Designing a minibinder against the sulfur carrier protein ThiS

The site on bacterial ThiS posed a problem of mixed chemistry. Its strands were rich in valine and alanine, which offer little to hydrogen-bond with beyond their backbone, while arginines and a glutamate lay close by. A binder had to cover nonpolar surface while accommodating charges and backbone groups that are otherwise satisfied by water.

Target sequence: MIRVVINGEEQSLERPLTVAEYVASLPVNRRWVAVARNGEVVPRHRWHEILIEEGDVVEVVRMVGGGAPRDGTMVVESRGPDQPTGGERV

Starting binder sequence: GPEEILYFAFLNFQRFAKGGRRRLRLAAKLLFEIFEENPEEFLANEEDADLFEQFKSFLEKIIQFKNFNFEKFKQSREYKRLKRKLEEQ

Predicted complex (target, then binder):
Amino acid sequence: MIRVVINGEEQSLERPLTVAEYVASLPVNRRWVAVARNGEVVPRHRWHEILIEEGDVVEVVRMVGGGAPRDGTMVVESRGPDQPTGGERV
Amino acid sequence: GPEEILYFAFLNFQRFAKGGRRRLRLAAKLLFEIFEENPEEFLANEEDADLFEQFKSFLEKIIQFKNFNFEKFKQSREYKRLKRKLEEQ
Repeated sequence: MIRVVINGEEQSLERPLTVAEYVASLPVNRRWVAVARNGEVVPRHRWHEILIEEGDVVEVVRMVGGGAPRDGTMVVESRGPDQPTGGERV
Repeated sequence: GPEEILYFAFLNFQRFAKGGRRRLRLAAKLLFEIFEENPEEFLANEEDADLFEQFKSFLEKIIQFKNFNFEKFKQSREYKRLKRKLEEQ
């Protein structure tokens, strides 16, 4: 078991995973995913060679295809969702 | 449609901005990468393509300027115009 922080939340992974393996576990289309590890973007061509290991801080942005949030495009979740306050404006 | 995708990317970006300049720049880089992988989604018509280019330009400014002050930028005409366009259909 390794402990990592993904989008601001602690998670346990059974073992170190490549970024590719981690993305494959997500219920999203990989073409709409970007990943950063420890503050640096992991380019898509390196997903198979970069490991997520104990203590890593990972940021994952994912957009699901197909328009409005309720008709195929999901609201992107970036960290422990408090509440979708997307209407908040300045 | 493409406007809604950009709008929700913009909202997600604002949440990252609360984490400081380092996370702001990281979010801009991540979103830019997704857009570079999917350019055809935004080229269906001139309005969508124009909005897409405006949003990419916005992200590039954040990526290029390490001391970018997002809270001050939120008061600018450029930000308010982009936000308004993204909130419209």

The 89-residue binder met the site mainly through its first two helices and the loop after them. Each variant was made from the working design, the best so far, and compared with it. All structures and outcomes here are model predictions, untested by experiment.

The first variant combined L30F and N38T. Leu30, in the second helix, lay against the target's Ala34, Val35, Ala36, Val41 and Val61, while the loop residue Asn38 hydrogen-bonded to target Arg31 and touched Trp32. The result was a large predicted loss, with no reliable pose. Phenylalanine may have crowded the nonpolar patch, although threonine's shorter reach could also have mattered.

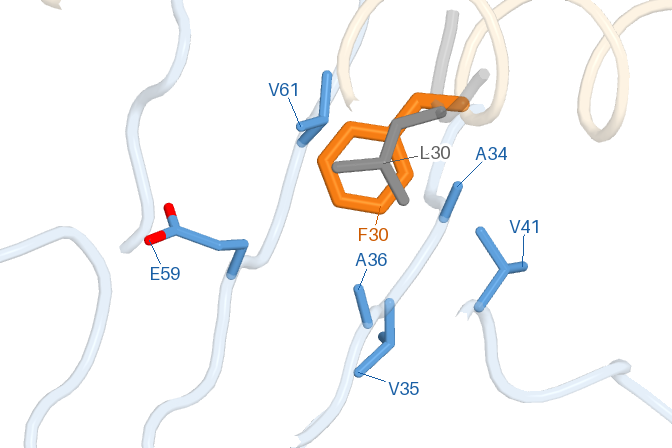
L30F near target Ala34, Val35, Ala36, Val41 and Val61, with the old side chain gray, the new one orange and target residues blue. Only one of the repeated predictions is pictured each time, with dashes for its possible hydrogen bonds; the text follows the consensus of the predictions, so the two can differ.

L11A and E87A replaced residues in the first and fifth helices that had no consistent contact with ThiS. The pair was predicted to be harmless and was not kept. The pose shifted, but neither alanine engaged the target, suggesting that these side chains were dispensable.

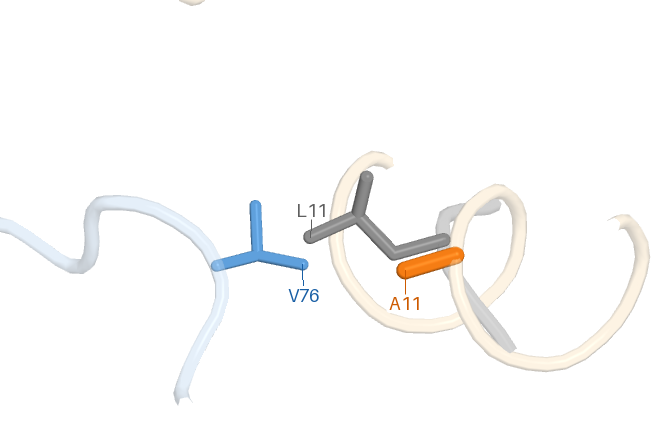
L11A with target Val76.

F16Y added a hydroxyl to a first-helix ring resting on target Val61, and L30W put tryptophan in place of the leucine on the nonpolar patch. This variant ranked far lower and could not be placed with confidence. Excess bulk at position 30 was again plausible, as was the cost of burying a hydroxyl.

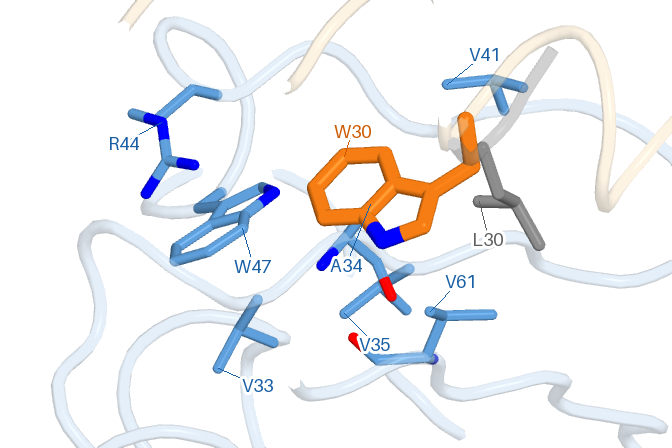
L30W among target Val33, Ala34, Val35, Val41, Arg44, Trp47 and Val61.

F32L changed a second-helix residue that made no lasting target contact. It brought a predicted gain and entered the working design. Leu32 also stayed clear of ThiS, but the pose moved and the binder's Phe16 reached target Glu59. The benefit was presumably indirect, perhaps through how the helices settled together.

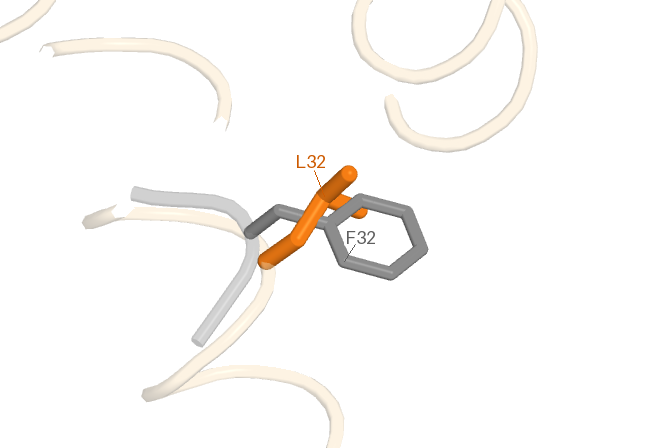
F32L, with no target residue near enough to draw.

K18A shortened a first-helix lysine that grazed target Val90, while L26W enlarged a second-helix leucine lying on the target's Ala36, Gly39 and Glu59. Together they were predicted to be very harmful, and no dependable pose emerged. Since the lysine had contributed so little contact, the bulky indole was the likelier cause.

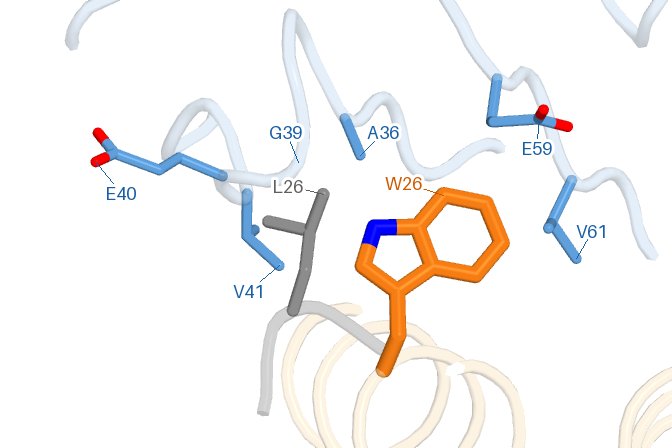
L26W beside target Ala36, Gly39, Val41 and Glu59.

L26R put a positive charge at the same position, and E33A trimmed a second-helix glutamate that touched target Ala34. The variant fell far below the working design. Arg26 formed a salt bridge with target Glu59, while Ala33 only brushed Val41. In the shifted pose, the binder's Phe16 left Glu59 and its Lys29 left Val41, though new contacts arose with target Met63 and Arg31. These gains apparently did not compensate.

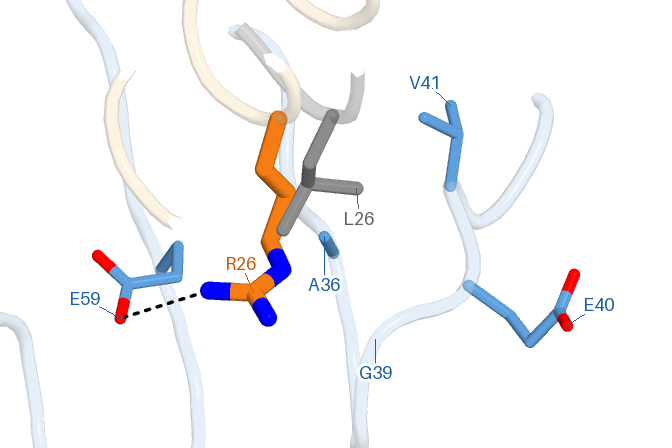
L26R near target Ala36, Gly39, Val41 and Glu59.

N12E and N38K each replaced an asparagine. Asn12, in the first helix, touched target Val61, and Asn38 was hydrogen-bonded to target Arg31. This variant ranked higher and became the working design. Glu12 kept the Val61 contact and hydrogen-bonded to the backbone of target Arg62, whereas Lys38 scarcely reached Arg31. The pose shifted, bringing the binder's Phe8 and Phe35 onto target Met63 as some other contacts lapsed. A carboxylate is a good partner for an exposed backbone amide, which could explain the gain, though neither swap was tested alone.

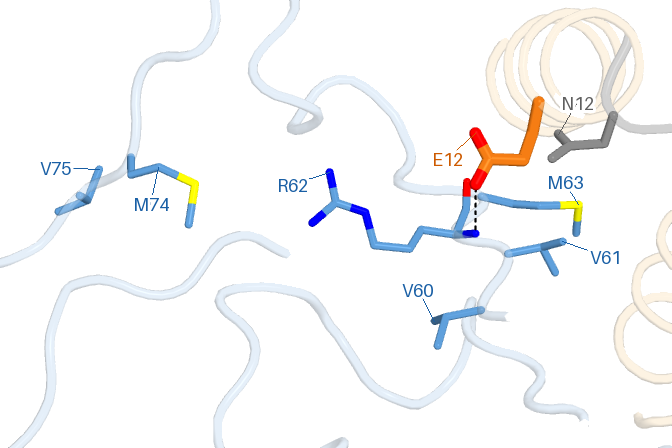
N12E alongside target Val60, Val61, Arg62 and Met63.

F8Y altered the first-helix ring touching target Met63 and Val64, and F42L removed a loop ring touching target Trp32. The ranking hardly moved, so neither was retained. Tyr8 kept Met63, but Leu42 lost steady contact. The binder's Glu37 and Glu41 gave up salt bridges to target Arg44 and Arg31, respectively, while Glu37 gained a backbone hydrogen bond with Arg31. This edge of the interface seemed adaptable.

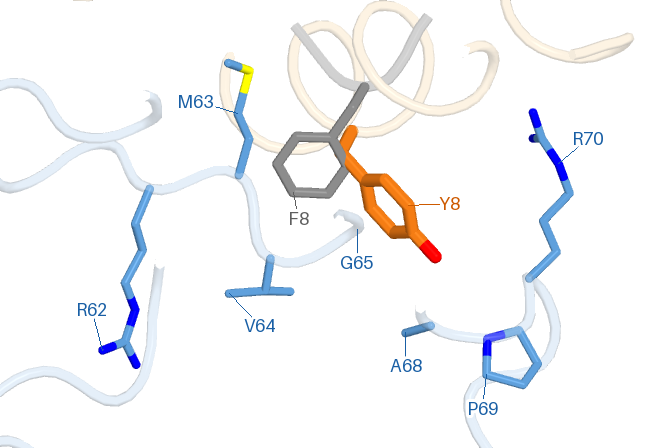
F8Y near target Arg62, Met63, Val64 and Gly65.

L26R was then tried alone, at a leucine now touching target Ala36 and Glu59. It gave a plain predicted loss. Arginine kept both contacts, added Gly39 and again formed the salt bridge, in a shifted pose. The ion pair probably did not repay the cost of fitting a long, strongly hydrated side chain here.

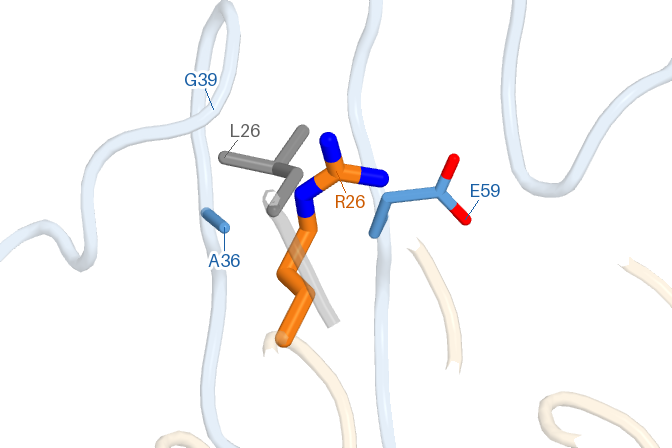
L26R with target Ala36, Gly39 and Glu59.

L26V instead shortened the leucine over target Ala36 and Glu59. The swap was predicted to be neutral and was set aside. Val26 touched only Glu59, but the pose adjusted so that the binder's Arg23 leaned on Glu59 and hydrogen-bonded to the backbone of target Asn7, possibly offsetting the lost contact.

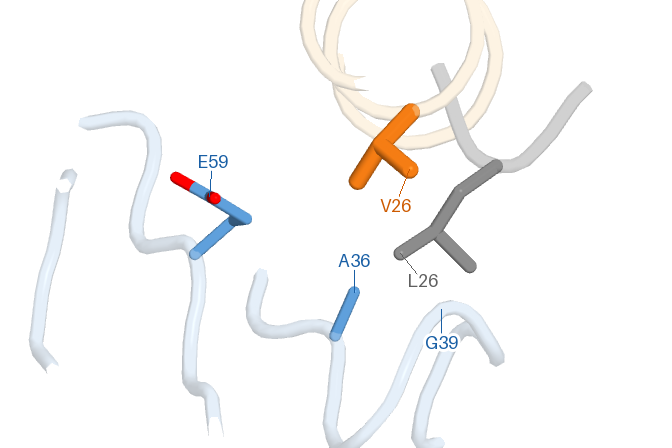
L26V with target Ala36, Gly39 and Glu59.

A9G and F35H changed residues in the first and second helices that both rested on target Met63. A large predicted loss followed. The pose moved and Gly9 nearly lost the methionine, although His35 still touched it. Glycine tends to weaken helices and histidine is more polar than phenylalanine, so either might have spoiled this nonpolar contact.

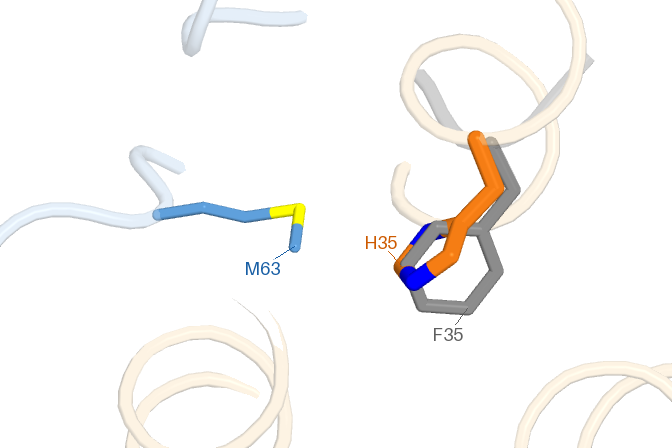
F35H next to target Met63.

E12Q neutralized the glutamate that touched target Val61 and bonded to the Arg62 backbone, while E41K reversed the loop charge paired with target Arg31. The variant ranked lower. Gln12 only skimmed Val60, Val61 and Arg62, and Lys41 lay on Trp32 with no salt bridge. Removing negative charge near the target's arginines was a plausible cause at either position.

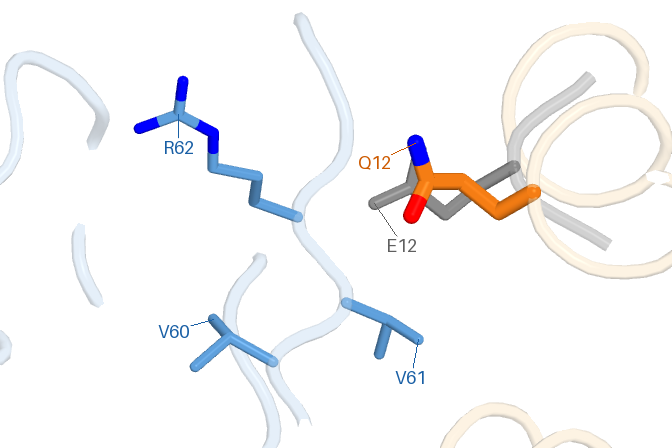
E12Q beside target Val60, Val61 and Arg62.

E12Q, at that same contact with target Val61 and Arg62, was next paired with A9E, which replaced the alanine on target Met63. The combination was predicted to be strongly harmful. Gln12 kept the backbone bond this time but left Val61, and Glu9 touched Met63 and bonded to the Val64 backbone. As the pose shifted, the binder's Phe8 and Leu31 lost Met63 and its Glu41 lost Arg31. Hydrogen bonds seemed a poor exchange for disturbed packing around the methionine.

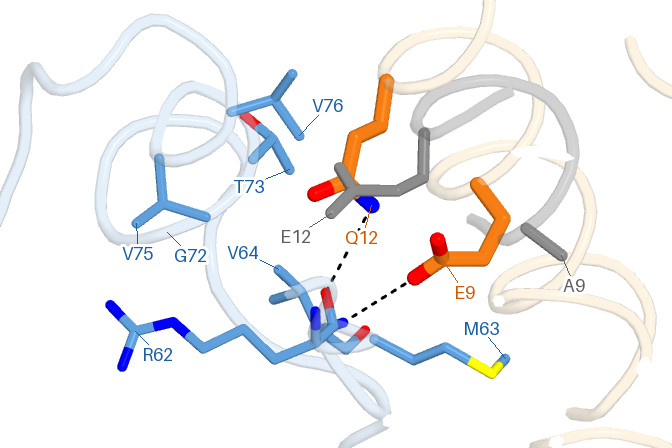
E12Q and A9E near target Arg62, Met63 and Val64.

E4D shortened a first-helix residue with no stable target contact, and I34Y replaced a second-helix isoleucine seated on the target's Trp32, Val33, Ala34 and Met63. This pair ranked much lower. Asp4 remained uninvolved, while Tyr34 kept only Trp32 and Met63, and the binder's Phe35 slipped off Met63 in the altered pose. The long, flat ring probably fitted less closely than the branched isoleucine.

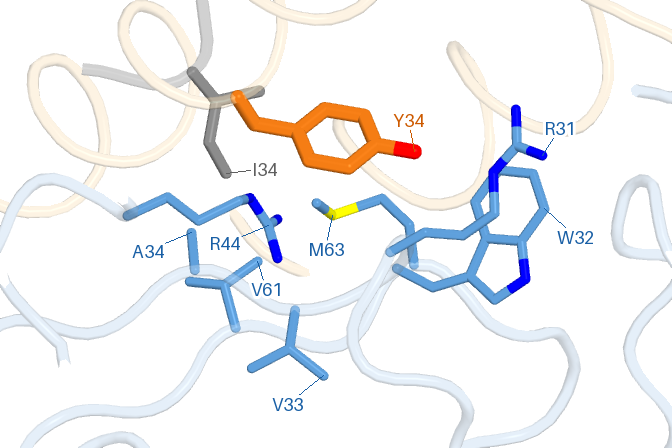
I34Y among target Trp32, Val33, Ala34 and Met63.

K29F replaced a second-helix lysine that just reached target Val41, and L30R charged the neighboring leucine on the nonpolar patch. The predicted loss was large, and the binder took a different pose. Phe29 lay on target Val41 and Pro43. Arg30 abandoned Val35, Ala36, Val41 and Val61, bonded to the backbones of Arg31 and Val33, and approached the like charge of Arg44. The patch appeared unable to accommodate a large charged group.

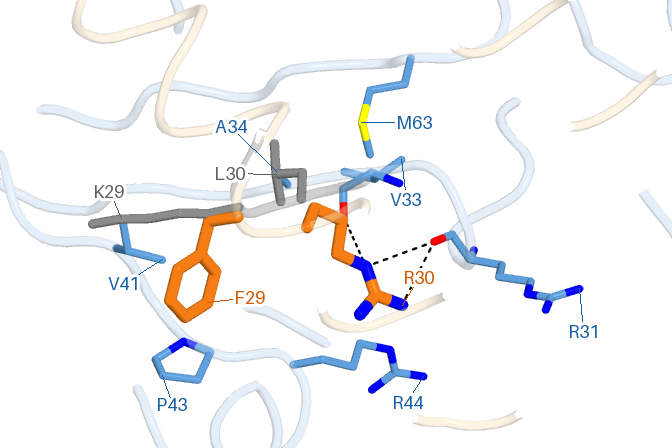
L30R and K29F with target Arg31, Val33, Val41, Pro43 and Arg44.

F8S removed the ring touching target Met63 and Val64, and L26I rearranged the leucine over target Ala36 and Glu59. The swaps were predicted to be helpful together, and both were carried forward. Ser8 still touched Met63 and now hydrogen-bonded to the Val64 backbone. Ile26 touched only Glu59, which the binder's Leu30 also reached, while its Phe35 left Met63. A small hydroxyl side chain may have suited the exposed backbone, though the credit could not be divided.

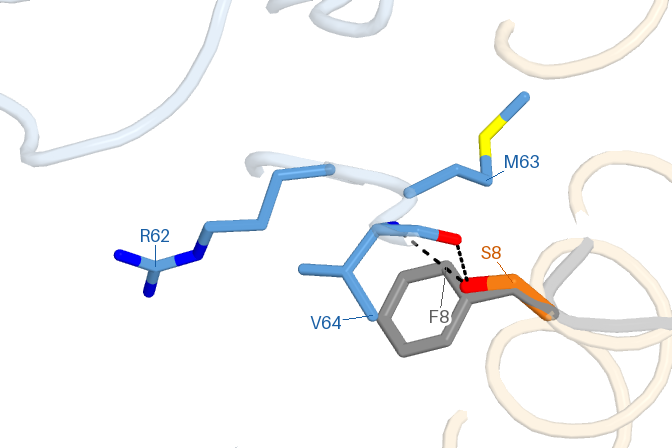
F8S beside target Arg62, Met63 and Val64.

E4S and I5Y changed adjacent first-helix residues. Glu4 now grazed target Val64 and Gly65, and Ile5 lay on Trp32, Met63 and Gly65. The variant ranked about level and was not adopted. Ser4 bonded to the backbone of target Gly66, Tyr5 added a hydrogen bond to Trp32 and contact with Val64, and the binder's Phe35 regained Met63. These additions did not explain the unchanged ranking.

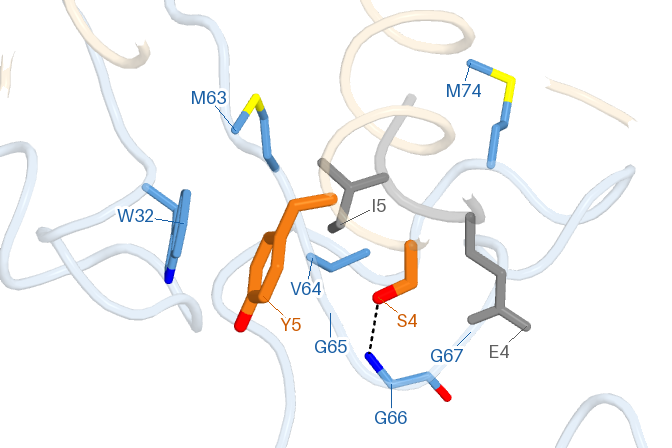
I5Y and E4S near target Trp32, Met63, Val64, Gly65 and Gly66.

The best design overall therefore carried F8S, N12E, L26I, F32L and N38K. It ranked far above the start, with a confidently predicted interface.

Final binder sequence: GPEEILYSAFLEFQRFAKGGRRRLRIAAKLLLEIFEEKPEEFLANEEDADLFEQFKSFLEKIIQFKNFNFEKFKQSREYKRLKRKLEEQ

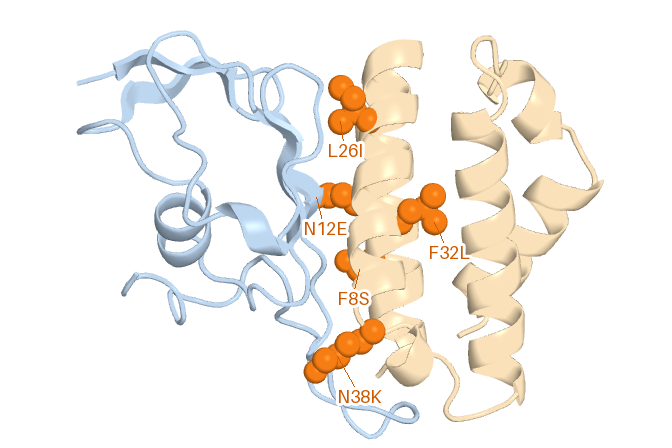
The final complex, with ThiS pale blue, the binder pale orange and side chains that differ from the start as orange spheres.

The predictions favored a binder with compact nonpolar side chains at the center. Leu30 covered the target's Ala34, Val35, Ala36, Val41 and Val61, and Ile34 bridged Trp32, Val33, Ala34 and Met63. The binder's Ile5 and Ala9 also rested on Met63, and its Phe16 lay along the strand from Glu59 to Val61. Position 26 accepted leucine, valine or isoleucine. Around this core, the favored design used Ser8 and Glu12 to bind the target backbone at Val64 and Arg62, and paired its Arg23, Glu37 and Glu41 with target Glu59, Arg44 and Arg31, although the latter two bridges appeared expendable.

The predictions argued against aromatic rings at binder positions 30 and 34, arginine at 26 or 30, tryptophan at 26, glycine or glutamate at 9, and glutamine at 12. Of these, only arginine at 26 was tested alone. More generally, an added salt bridge or hydrogen bond was favored only in designs that also preserved the nonpolar fit.